Substitutions in a minibinder against a recombinase

The target was a recombinase, or possibly one domain of it, with this sequence: MTVWIRSRVQMPNYVKESIRSLVKSICDKDVDVSIALHKESKTDQQRKYFWTLVKELRSVMKNGQTENDVYLHLLRIYGTSDFISLPSDQVHLARACYRIVEVQNKKEFVNKENECITVCTLRCWKGLSEYDTNEACMLIDGAVEECKSLGIPTDTPDEIRKMKELWGIEL

The starting minibinder had this sequence: MTAEEILERLEIFIEAMRDEGRSLTQPQRRVFRAGLNTIASYAIENGNVDLLRRLVELAREVAQ

Predicted starting complex, target first:
Amino acid sequence: MTVWIRSRVQMPNYVKESIRSLVKSICDKDVDVSIALHKESKTDQQRKYFWTLVKELRSVMKNGQTENDVYLHLLRIYGTSDFISLPSDQVHLARACYRIVEVQNKKEFVNKENECITVCTLRCWKGLSEYDTNEACMLIDGAVEECKSLGIPTDTPDEIRKMKELWGIEL
Amino acid sequence: MTAEEILERLEIFIEAMRDEGRSLTQPQRRVFRAGLNTIASYAIENGNVDLLRRLVELAREVAQ
Repeated sequence: MTVWIRSRVQMPNYVKESIRSLVKSICDKDVDVSIALHKESKTDQQRKYFWTLVKELRSVMKNGQTENDVYLHLLRIYGTSDFISLPSDQVHLARACYRIVEVQNKKEFVNKENECITVCTLRCWKGLSEYDTNEACMLIDGAVEECKSLGIPTDTPDEIRKMKELWGIEL
Repeated sequence: MTAEEILERLEIFIEAMRDEGRSLTQPQRRVFRAGLNTIASYAIENGNVDLLRRLVELAREVAQ
């Protein structure tokens, strides 16, 4: 396939040089190139709405909780978690990949070389940026319920239903 | 803990799971791959060929 590039856009030289380098690297390969104006994704809209709820929840909480404190609270209760077994001295590997890591238990066993290994079972929650549209919707639903329980005005059920339809959530 | 020590402990753990007939779960593989990639970047920057060789061997186990 031949690469065809046509542009009427003014751009800085470093962008032009990057494009030239890319073309050279793919000149023997068939590729498709598309250019489009940036459009806010469904998960971008969900993240913005979620942070609005976090701010509202924080506004009524005592003791100077931060937005981050409220966020982590909601992740623990309504968020998606994984359970992972690791050697007890390798927990830092999980903390590099997950937003929240909690040790659930520790067990010891001996392998066939008579080496004693202590293994942790961890419950790990990913950060909001990794949520798909369904997972984010569940987190938002939880945040809305927390707002209702504290007497914070929320969008009406009809408004929320319309947002879910825009996000492609099946009811 | 050094990169070599981390690799050794992971090798021992994976071998123990294999001896019990257990496969790594996808979340475990994600975590191990991320850790190995970090060590690989370090080994490349320092030109540590022996460490890179060990990483390739272990990465093969984790990728499956």

All structures and binding outcomes described here were computed, and none was measured.

1. Glu15Ser made computed binding go up, and this mutant became the template. Neither side chain, on the binder's first helix, held a steady target contact, so the gain had no clear local explanation. Elsewhere, binder Arg9 began to pack against target Gln90.

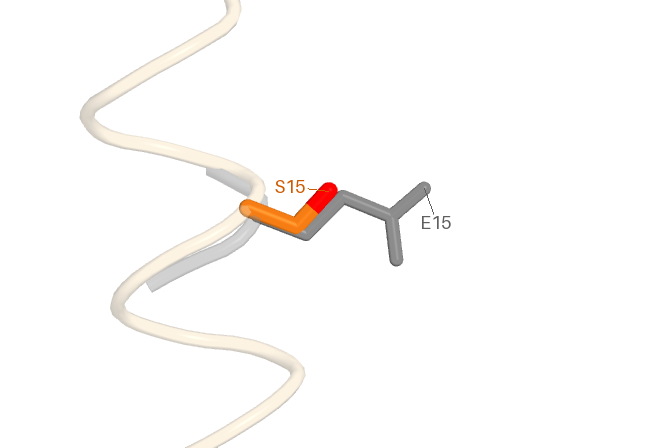
Glu15Ser is shown with the old side chain gray and the new one orange; target residues, blue in the close-ups, are too distant to appear here. Each close-up shows one of several predicted models, with close polar atoms joined by dashes; the text follows the consensus of the predictions, so the two can differ.

2. Glu20Phe was predicted to be severely damaging and was dropped. The glutamate, also on the first helix, had only grazed target Phe109. An aromatic neighbor might seem a good match, but the mutant had no reliable bound arrangement, perhaps because the rigid ring did not fit there.

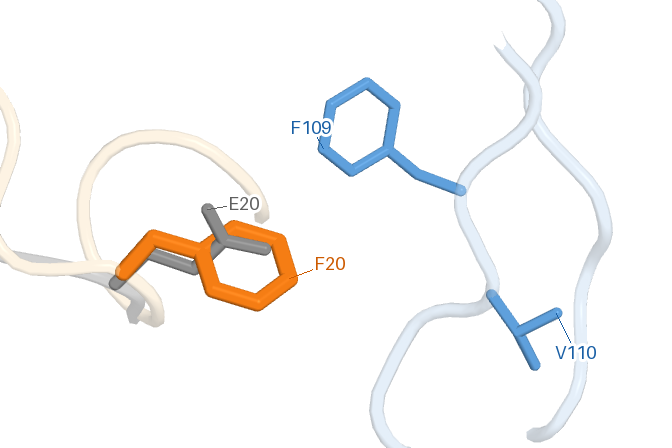
Glu20Phe is overlaid on the template's pose beside target Phe109 and Val110.

3. With Phe13Glu and Arg30Glu together, the modelled interface deteriorated sharply, leaving no credible pose, and the template stood. Binder Phe13 had packed against target Leu86, Pro87 and Val119, while binder Arg30 had formed a salt bridge with target Glu130 and a hydrogen bond to the Cys97 backbone. Either a charge in a hydrophobic patch or two facing acids could have been responsible.

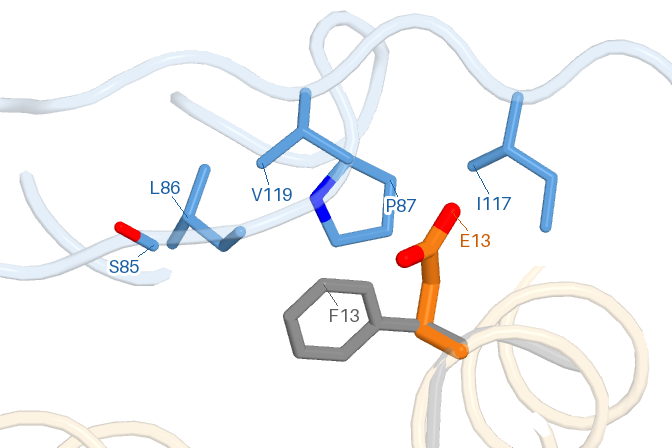
Phe13Glu is overlaid on the template's pose near target Leu86, Pro87 and Val119.

4. Gln28Leu sent computed binding steeply down and was discarded. From the second helix, the glutamine had hydrogen-bonded to the backbone of Ser85 on a target strand. Leucine's side chain cannot make such a bond, which may explain why the mutant could not be placed with confidence.

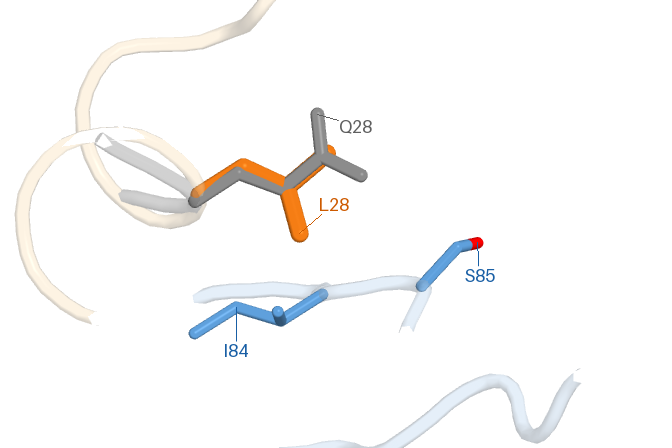
Gln28Leu is overlaid on the template's pose next to target Ile84 and Ser85.

5. Arg22Pro, Gln28Asp, Asn46His and Val49Asp were jointly predicted to be very damaging, and the set was rejected. No dependable complex emerged. Of the original residues, only Gln28 had a steady target contact, but that did not make it the culprit: a loop proline or a new charge in the third helix might have disturbed the binder's own fold.

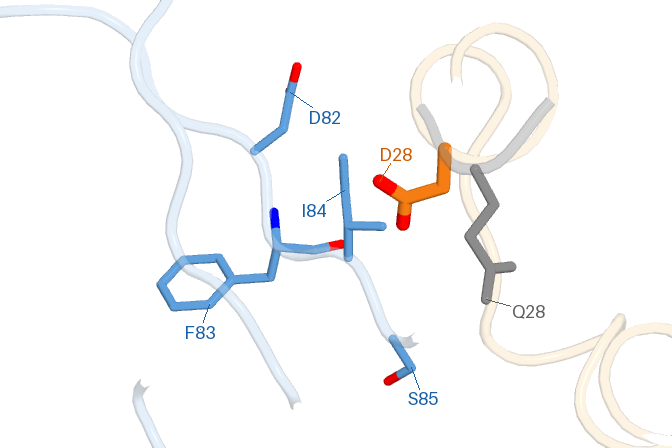
Gln28Asp is overlaid on the template's pose alongside target Asp82 through Ser85.

6. Met1Gln improved the modelled interface and was carried forward. At the binder's N terminus, methionine had rested against target Asp89, whereas glutamine hydrogen-bonded to target Gln90. An amide plausibly suited this polar loop better. Binder Ile6 also gained packing with target Gln90, as did binder Phe13 with target Ser85.

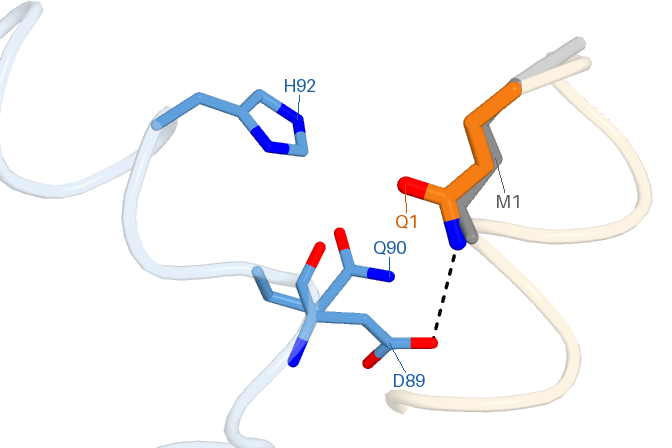
Met1Gln is shown with target Asp89, Gln90 and His92.

7. Computed binding fell heavily with Leu10Ser, Ser15Ala, Pro27Leu and Phe32Met, and none was kept. In the template, Leu10 had packed against target Leu93, Pro27 against target Asp82 and Ile84, and Phe32 against target Leu86; Ser15 had only brushed target Asn111. Disturbed hydrophobic packing was a likely cause, but the mutant's pose was uncertain and no single substitution could be blamed.

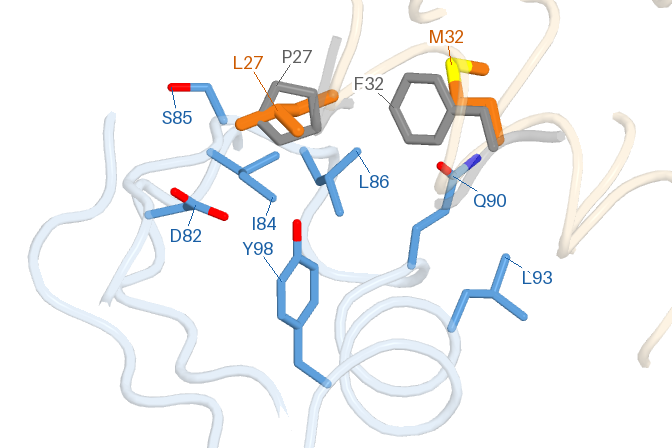
Pro27Leu and Phe32Met are shown among target residues including Asp82, Ile84, Leu86 and Leu93.

8. Arg9Lys was predicted to be damaging, so arginine stayed. Lysine preserved the salt bridge with target Asp89 and the packing against Pro87 and Gln90, but lost arginine's packing against Asp89 and Ile117. Positive charge was apparently only part of the job, with the broad guanidinium group also covering useful surface.

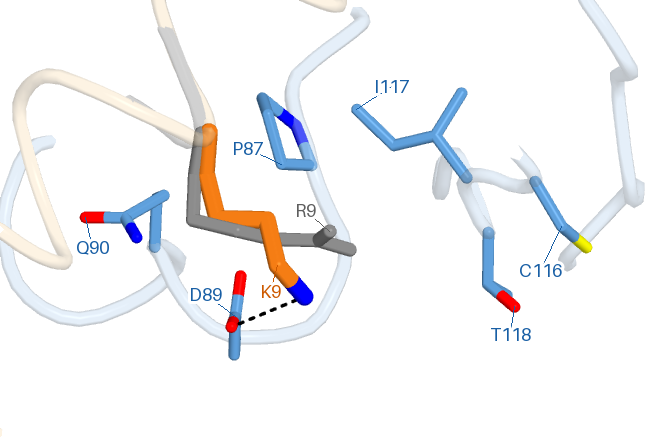
Arg9Lys is shown with target Pro87, Asp89, Gln90 and Ile117.

9. Phe13Glu, this time alone, made the modelled interface deteriorate greatly and was not retained. The ring had lain against target Ser85, Leu86, Pro87 and Val119. The mutant adopted a different pose, with glutamate against target Leu93, suggesting that the ring anchored the original arrangement and that a carboxylate could not stand in for it.

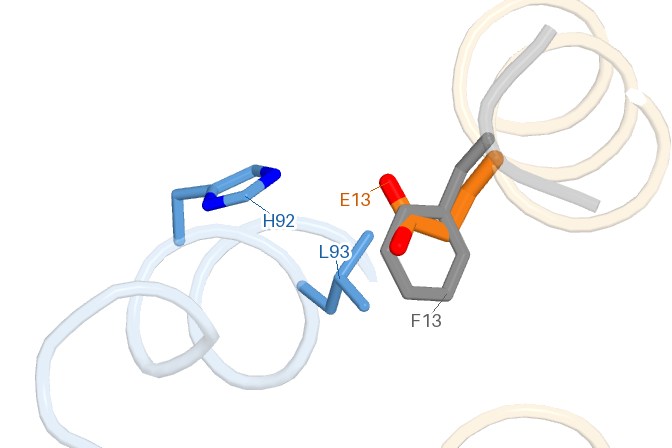
Phe13Glu is shown near target His92 and Leu93, with the old binder laid onto the new pose.

10. Gln28Asp with Gly35Ala was predicted to be advantageous, and both entered the template. Aspartate kept the hydrogen bond to the target's Ser85 backbone and added packing against Ile84. Alanine's methyl group met target Leu93, which glycine had scarcely reached, and may also have steadied the second helix. Binder Ser15 gained a hydrogen bond to target Asn111, and binder Met17 and Asp19 packed against target Phe109 and Asn111, respectively, while binder Val31 lost target Ala94. The credit could not be divided, but Asp28 could evidently be accommodated, despite mutant 5.

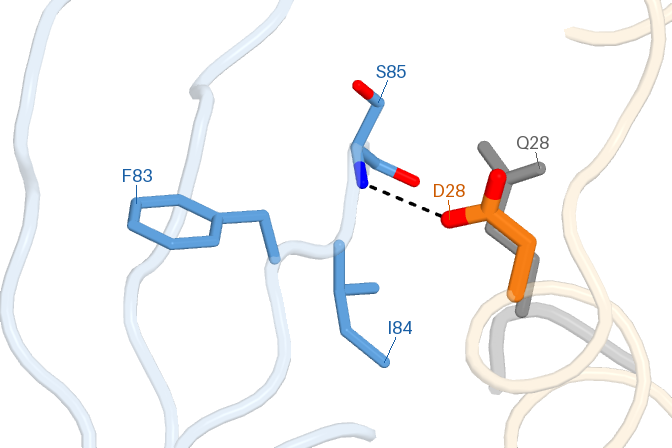
Gln28Asp is shown beside target Phe83, Ile84 and Ser85.

11. Pro27Gly and Ala63Asn lowered computed binding and were set aside. Proline had packed against target Asp82 and Ile84, which glycine hardly touched, and position 63 had no steady contact in either form. Losing proline's packing and rigidity was the likelier cause, though it was not isolated. New packing of binder Arg30 on target Tyr98, and of binder Val31 on target Ala94, did not compensate.

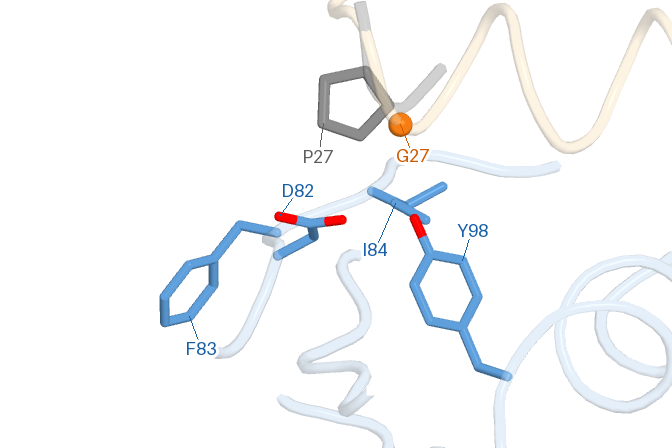
Pro27Gly is shown with target Asp82, Phe83, Ile84 and Tyr98.

12. Thr25Asn left computed binding essentially unchanged, and the template kept threonine. In the loop between the first two helices, asparagine hydrogen-bonded to the backbone of target Phe83, a residue threonine had only skimmed. The new bond may merely have replaced one made with water.

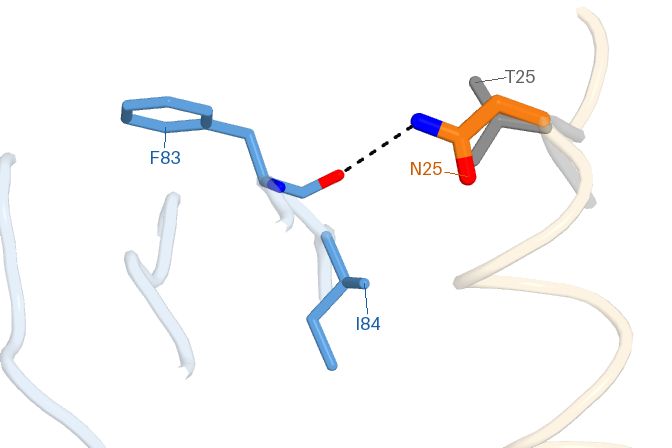
Thr25Asn is shown next to target Phe83 and Ile84.

13. Under Gln1His and Arg9Val, the modelled interface deteriorated badly, with no trustworthy pose, and both were dropped. Gln1 had hydrogen-bonded to target Gln90 and His92. Arg9 had paired with target Asp89 and packed against Gln90 and Ile117. Valine lacks both the charge and the reach, making it the natural suspect after mutant 8, although histidine may have contributed.

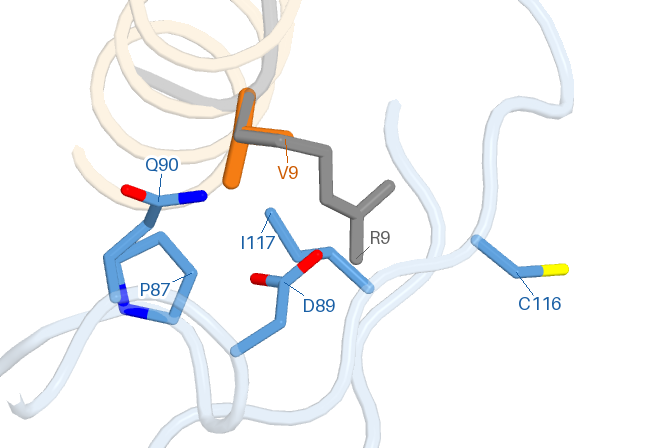
Arg9Val is overlaid on the template's pose near target Asp89, Gln90 and Ile117.

14. Thr38Asp was predicted to be highly damaging and was rejected. The threonine, on the second helix, had no steady target contact, and the mutant yielded no convincing complex, so contacts did not explain the loss. Aspartate's poor helix propensity was one possibility.

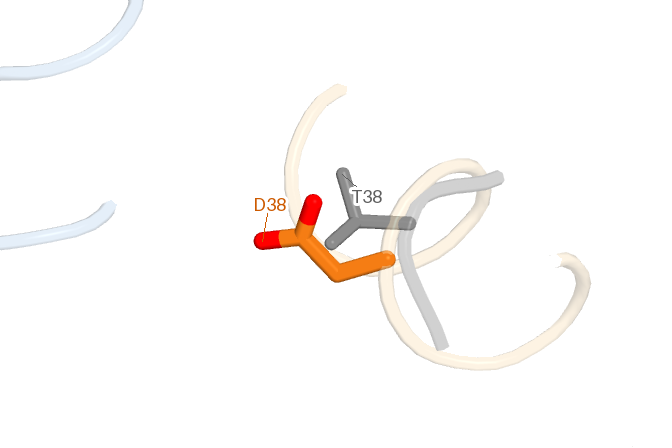
Thr38Asp is overlaid on the template's pose, with no target residue near enough to draw.

15. Arg30Met drove computed binding far down, and arginine was retained. Methionine is long but neutral, and its side chain could reproduce neither the salt bridge with target Glu130 nor the hydrogen bond to the Cys97 backbone. The absence of a reliable pose suggested that these polar links mattered, even without the charge reversal of mutant 3.

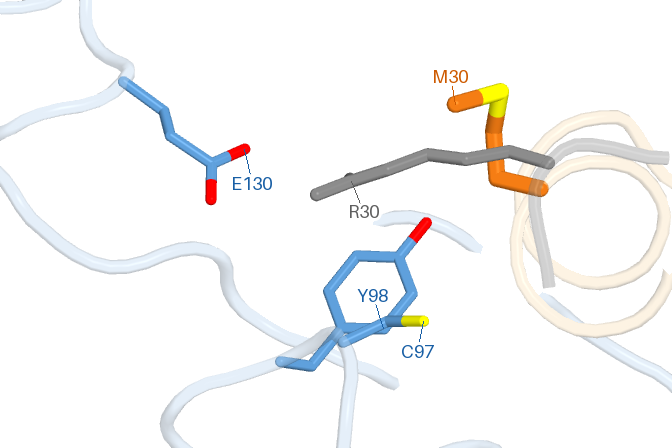
Arg30Met is overlaid on the template's pose with target Cys97, Tyr98 and Glu130.

16. The modelled interface deteriorated drastically with Ala35Met, which was discarded. Alanine had fitted against target Leu93, whereas the methionine mutant could not be positioned with any certainty. Since glycine and alanine had both been accommodated, the space probably admitted only a small residue.

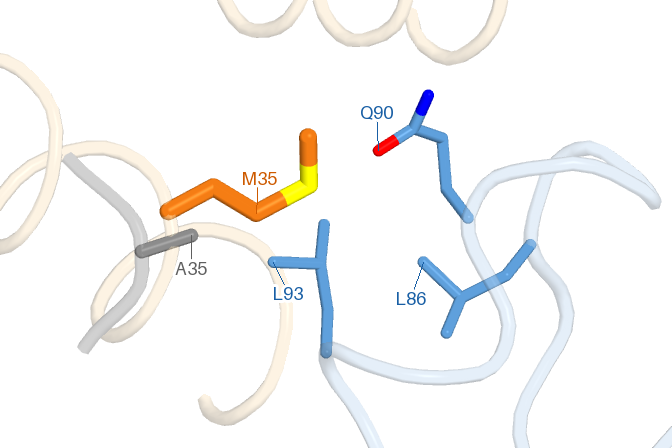
Ala35Met is overlaid on the template's pose near target Leu86, Gln90 and Leu93.

17. Ile12Leu, Ala16Val, Thr25Asn and Asp28Glu together raised computed binding, and all joined the template. Valine packed against target Phe109, Asn111 and Ile117, which alanine had barely reached. Leucine kept isoleucine's contacts with target Glu115 and Ile117, and glutamate kept aspartate's with target Ile84 and Ser85. Asparagine again bonded to the target's Phe83 backbone, a change that had been neutral alone. Better filling at position 16 was thus an attractive explanation, though untested by itself.

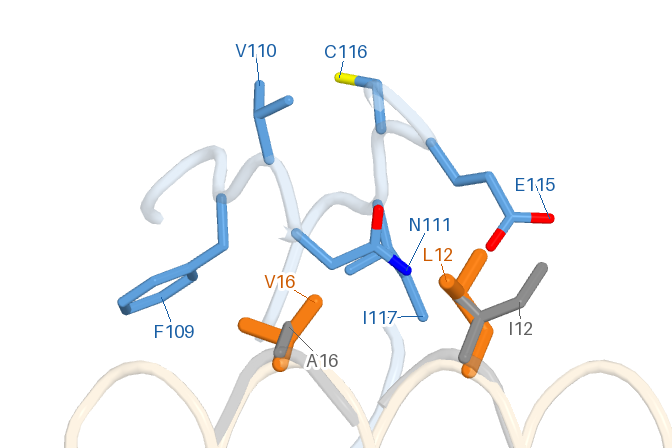
Ile12Leu and Ala16Val are shown with target Phe109, Asn111, Glu115 and Ile117.

18. Ile6Val and Phe13Tyr were predicted to be tolerated, without benefit, so the template was unchanged. Valine still packed against target Gln90 and Leu93 but lost His92. Tyrosine retained target Ser85, Pro87 and Val119, lost Leu86, and added a hydrogen bond to the Ser85 backbone. Small gains and losses may have cancelled.

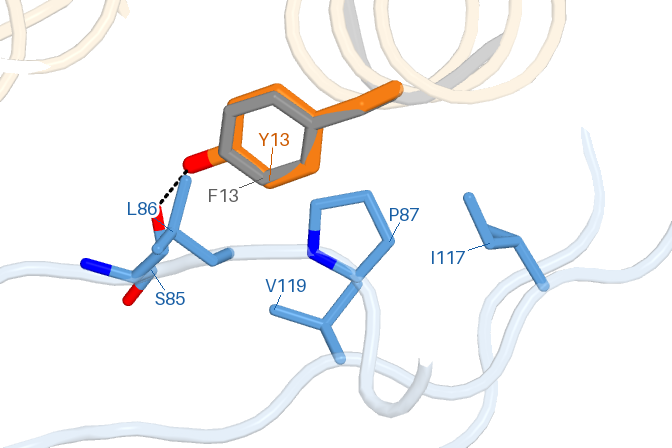
Phe13Tyr is shown with target Ser85, Leu86, Pro87 and Val119.

Mutant 17 was the best design, with a confidently modelled interface and far better predicted binding than the start. It carried Met1Gln, Ile12Leu, Glu15Ser, Ala16Val, Thr25Asn, Gln28Glu and Gly35Ala, giving this sequence: QTAEEILERLELFISVMRDEGRSLNQPERRVFRAALNTIASYAIENGNVDLLRRLVELAREVAQ

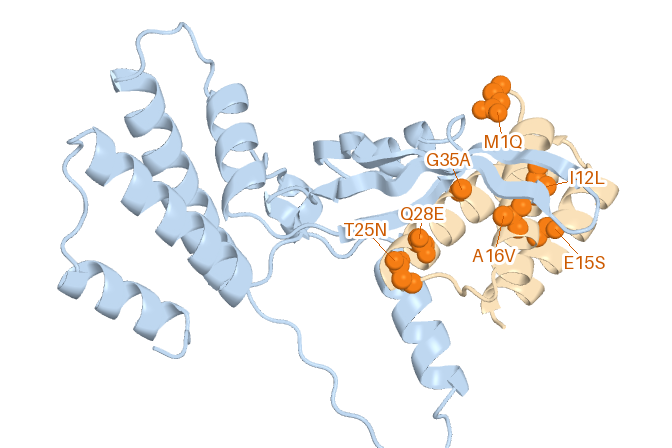
The whole final complex is shown with the target pale blue, the binder pale orange and the side chains that differ from the start as orange spheres.

Against this target, the predictions favored a hydrophobic center with specific polar links around it. On the binder's first helix, that meant an aromatic ring at 13 against target Pro87 and Val119, and arginine at 9 paired with target Asp89. Aliphatic residues at 12 and 16 covered target Ile117, and those at 6, 10 and 31 met target Leu93, though none of these was tested alone. Glutamine at 1 and serine at 15 were each preferred to the original residue.

On the second helix, the models favored arginine at 30 for target Glu130 and the Cys97 backbone, a hydrogen-bonding residue at 28 (glutamine, aspartate or glutamate) for the target's Ser85 backbone, a small residue at 35, and probably proline at 27. They argued against an acid at 13 or 38, leucine at 28, replacing either key arginine, and bulky side chains such as phenylalanine at 20 or methionine at 35.